Antibody substitutions against an acidic protein surface

How does an antibody hold a surface crowded with carboxylates, which give up their water reluctantly? The site on this target, a dinitrogenase iron-molybdenum cofactor biosynthesis domain-containing protein, sets an acidic helix beside strands and loops that mix charged and nonpolar side chains. All structures and binding effects described here are computed, and none is measured.

Target sequence: MRPTIVLLSPPQDHQRIAMRIQNAGIYTQGATSDRLDRGEYRFGVDTSEGVLRGFDKDELDEISHRFDGGFQAILLEYSGVRCIRGLLRAILQGASGLLDTNYGELVEYEEVLARFLREPLWDWRSTAAG

Starting antibody Fv: VH: QVQLQESGPGLVKPSETLSLTCTVSGFFLSRAQIHWVRQAPGKGLEWLGVILDLELAVYNTPFTSRLTISVDTSKNQFSLKLSSVTAADTAVYYCARGVFRILLHWGQGTLVTVSS VL: EIVLTQSPDFQSVTPKEKVTITCRASQSVSKSLHWYQQKPDQSPKLLIKHATILASGIPSRFSGSGSGTDFTLTINSLEAEDAATYYCQQSNSYPYTFGQGTKLEIK

Numbering is sequential along each chain, and antibody residues are marked heavy or light. Each variant is made from, and compared with, the parent sequence, meaning the best design so far.

1. The predicted outcome of heavy R31Y with heavy R97K is a large loss of binding. In CDR-H1, heavy R31 forms salt bridges with target E59 and D100; tyrosine gives these up, hydrogen-bonding to target T4 and resting against target N102. In CDR-H3, heavy R97 pairs with target D56 and D58, whereas lysine keeps only the D56 pairing. Poorer charge compensation is a plausible cause, though neither substitution is tested alone.

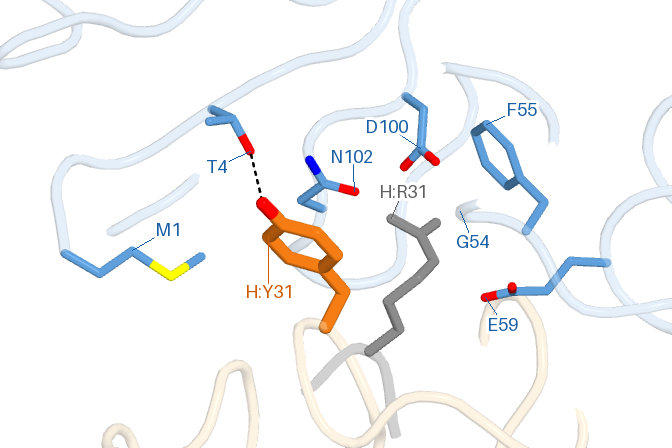
Heavy R31Y near target T4, E59, D100 and N102, with the old side chain gray, the new one orange and target residues blue. Only one of the repeated predictions is pictured each time, with dashes for its possible hydrogen bonds; the description keeps to bonds found in a majority of the models.

2. The variant with heavy V58Y and heavy F100V, modelled with the target, is a weaker binder. Heavy F100 in CDR-H3 lies against target E59, E62, I63, D100 and L106, of which the short valine reaches only E62. In CDR-H2, heavy position 58 trades packing on target A129 for glancing contact with target Y103 and R125. Light H50 also loses its hydrogen bond to target E62. The missing ring probably matters, but other contacts change with it.

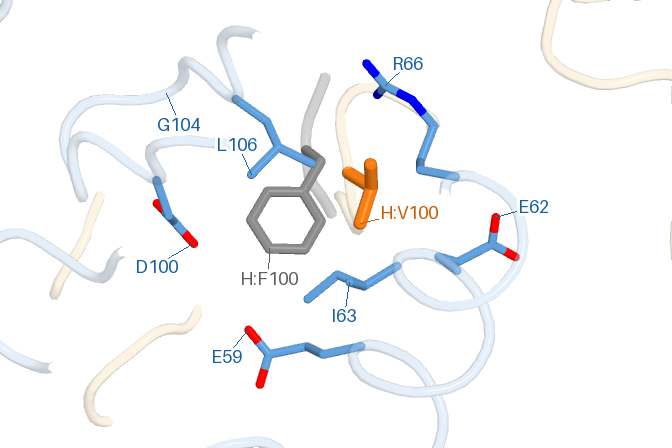
Heavy F100V among target E59, E62, I63, D100 and L106.

3. With light I53Q, predicted binding is essentially unaffected. This CDR-L2 residue only grazes target H65 as either isoleucine or glutamine, so its polarity seems to matter little.

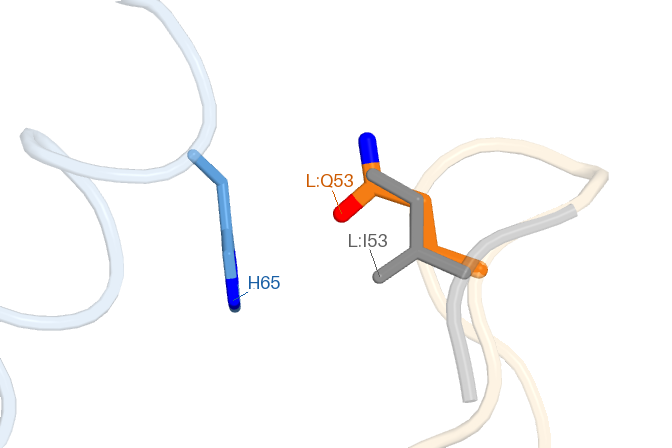
Light I53Q beside target H65.

4. Heavy F27H and heavy R31H, placed in the parent sequence, leave predicted binding about where it was. Heavy position 27 loses a faint contact with target D56, and heavy H31 merely brushes target G54, without arginine's salt bridges. Heavy F28 leaves target G54, while heavy F100 gains contact with target F55. Either the arginine contributes less than its contacts suggest, or other changes offset its loss.

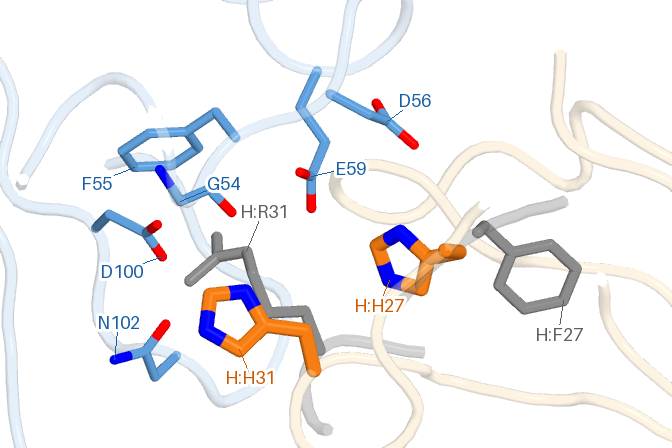
Heavy R31H and F27H near target G54, D56, E59 and D100.

5. Grafting heavy F100H and light I53L onto the parent sequence loosens its predicted grip. Histidine keeps most of phenylalanine's neighbours and hydrogen-bonds to target D100, while heavy R101 gains a hydrogen bond to the target G104 backbone. Light L53 drifts clear of target H65. A polar ring may be a poor partner for target I63 and L106, even with the added hydrogen bonds.

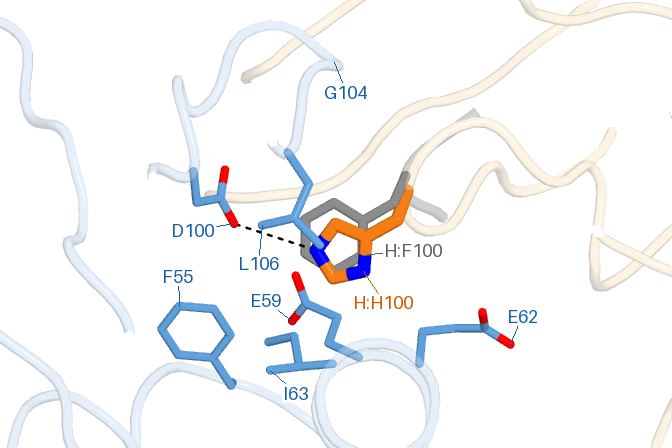
Heavy F100H among target E62, I63, D100 and L106.

6. The expected outcome of heavy F28P with light S30G is no real change in binding. In CDR-H1, packing moves from target G54 with phenylalanine to target D56 with proline, perhaps an even trade. Light position 30, in CDR-L1, makes no lasting target contact in either form.

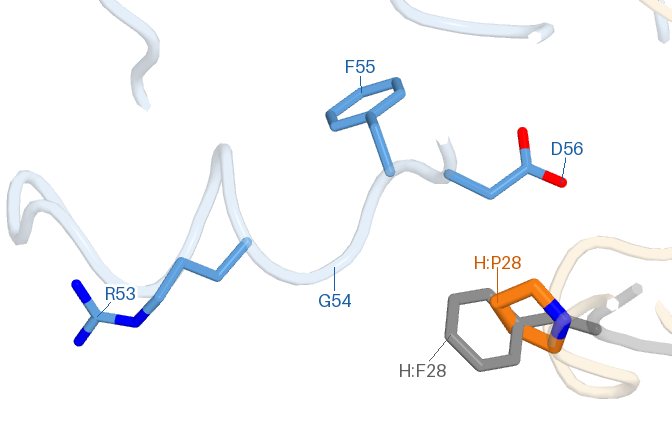
Heavy F28P beside target R53, G54, F55 and D56.

7. The variant with heavy F27R and heavy F100L is modelled as a weaker binder. Heavy R27 settles against target D56, which phenylalanine only skimmed. Leucine retains target E62, I63 and L106 but loses target E59 and D100, and the hydrogen bond from light H50 to target E62 disappears again. Alongside variants 2 and 5, this suggests that heavy position 100 needs a broad, flat shape as well as hydrophobicity.

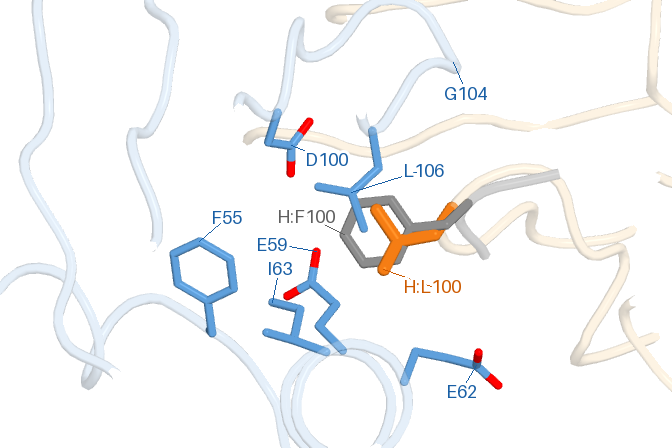
Heavy F100L among target E59, E62, I63, D100 and L106.

8. With heavy F28Y and heavy Q33T, computed binding is much the same. Tyrosine extends the contact from target G54 to target F55 and D56, while threonine, also in CDR-H1, drops a slight touch on target G104. Heavy R101 gains a backbone hydrogen bond with that glycine. Wider contact evidently need not bring a net benefit.

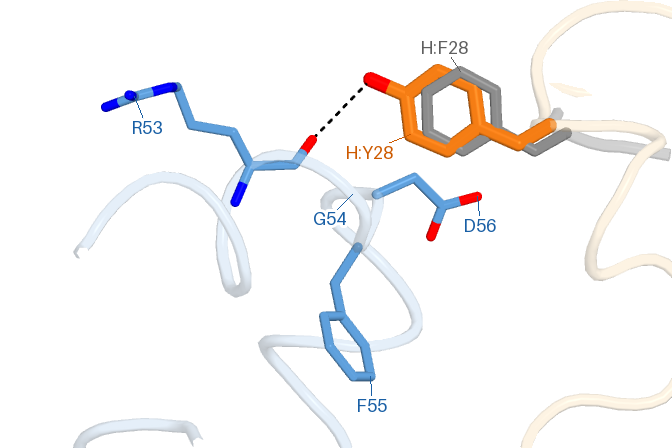
Heavy F28Y beside target G54, F55 and D56.

9. Heavy V99Y, placed in the parent sequence, shifts predicted binding sharply for the worse. This CDR-H3 valine sits against target D58 and E59 on the helix. With tyrosine, the complex cannot be modelled reliably, so the new contacts are unknown. The large ring may simply not fit.

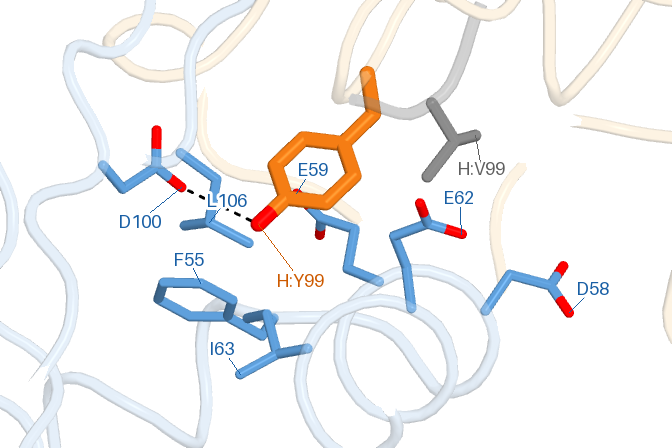
Heavy V99Y with target D58, E59 and E62.

10. Grafting light Y94W onto the parent sequence leaves its predicted grip about unchanged. The CDR-L3 tyrosine leans on target A128, whereas tryptophan finds no stable partner, suggesting that this contact is dispensable.

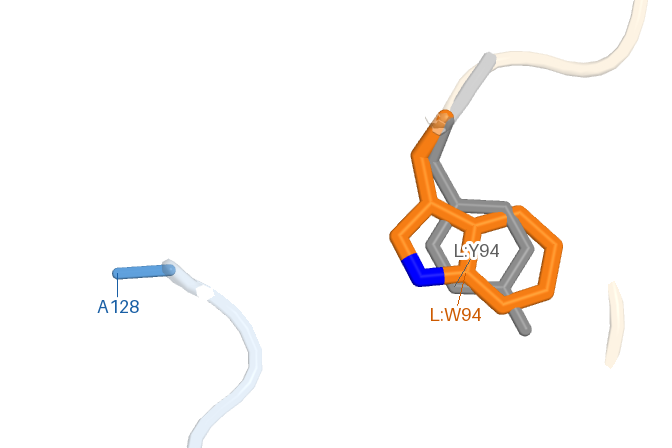
Light Y94W near target A128.

11. The predicted outcome of heavy D53N is a large improvement in binding. Both aspartate and asparagine at this CDR-H2 position pack against target Y103 and hydrogen-bond to it; elsewhere, heavy F100 gains contact with target F55. The contacts alone hardly explain the size of the effect. A reasonable inference is that the amide keeps the hydrogen bond while removing a charge that is costly to bury near an acidic surface. This variant becomes the parent sequence.

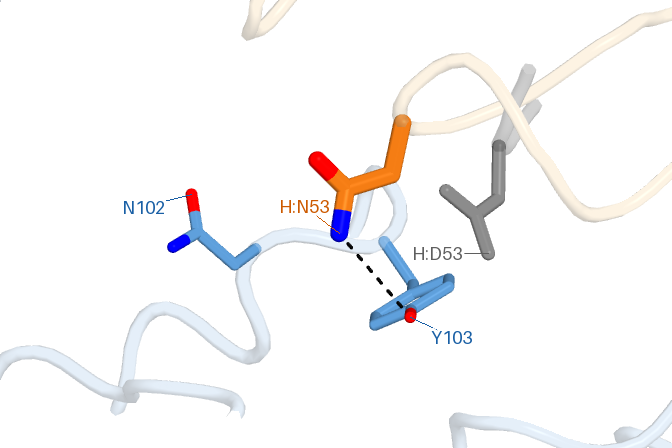
Heavy D53N beside target N102 and Y103.

12. The variant with heavy Q33E and heavy A57P, modelled in the complex, is a stronger binder. Heavy position 33 lies against target G104 before and after, and heavy position 57 still only grazes target T127. Heavy V99 gains contact with target E62. Proline might steady CDR-H2, but the contacts do not show which substitution helps. Both are carried forward.

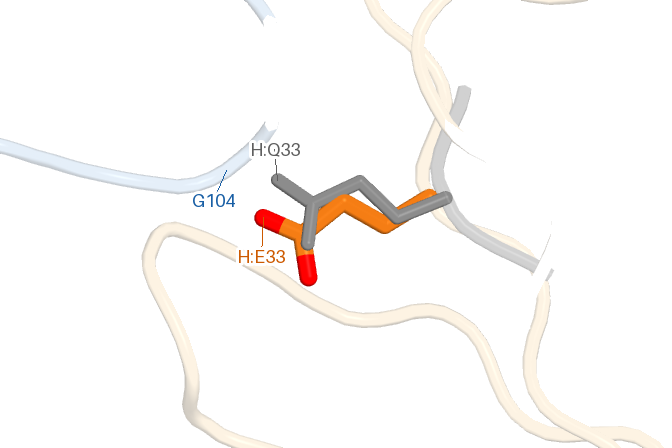
Heavy Q33E beside target G104.

13. With heavy I102V and light Y96F, predicted binding improves. Heavy position 102 in CDR-H3 skims target E62 either way, and light position 96 in CDR-L3 remains without steady target contact. Direct contacts offer no explanation, although packing within the antibody could be involved. Both substitutions join the parent sequence.

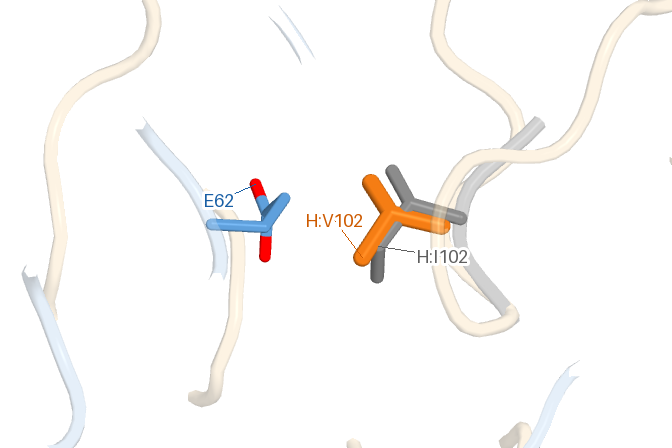
Heavy I102V near target E62.

14. Heavy R31T and light I53M, placed in the parent sequence, leave expected binding roughly where it was. Threonine rests on target N102 and gives up the salt bridges to target E59 and D100, while methionine packs against target H65, as isoleucine does in this parent. Heavy N53 gains a hydrogen bond to the target N102 backbone, and heavy R101 loses a salt bridge with target E105. Heavy R31 again looks replaceable, but the parent sequence is kept.

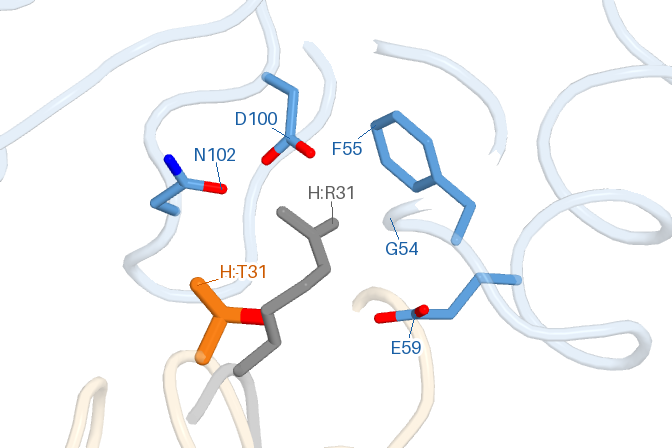
Heavy R31T near target E59, D100 and N102.

The best design overall is variant 13, carrying heavy Q33E, D53N, A57P and I102V with light Y96F. It is predicted to bind far better than the start, and its interface is modelled with confidence.

Final sequence: VH: QVQLQESGPGLVKPSETLSLTCTVSGFFLSRAEIHWVRQAPGKGLEWLGVILNLELPVYNTPFTSRLTISVDTSKNQFSLKLSSVTAADTAVYYCARGVFRVLLHWGQGTLVTVSS VL: EIVLTQSPDFQSVTPKEKVTITCRASQSVSKSLHWYQQKPDQSPKLLIKHATILASGIPSRFSGSGSGTDFTLTINSLEAEDAATYYCQQSNSYPFTFGQGTKLEIK

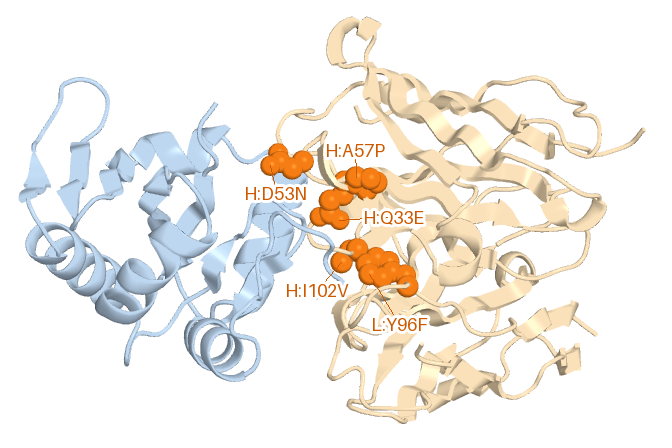
The final complex, with the target pale blue, the antibody pale orange and side chains that differ from the start as orange spheres.

The predictions favor a binder that lays CDR-H3 against the acidic helix. Heavy position 99 suits a compact valine, and heavy position 100 suits a phenylalanine reaching target I63 and L106. Around them, the best design pairs heavy R97 with target D56 and D58, heavy R101 with target E105, and light K49 with target D61 and E62. Beside target Y103, heavy position 53 favors a neutral amide over a carboxylate. That preference appears local, since heavy E33 with P57 is a favorable pair, as is heavy V102 with light F96.

Heavy positions 28 and 31 and light positions 53 and 94 tolerate some variation without predicted gain. The changes to avoid are tyrosine at heavy 99, the combination of heavy R31Y and R97K, and probably smaller or more polar residues at heavy 100, although each of those is tested alongside another substitution.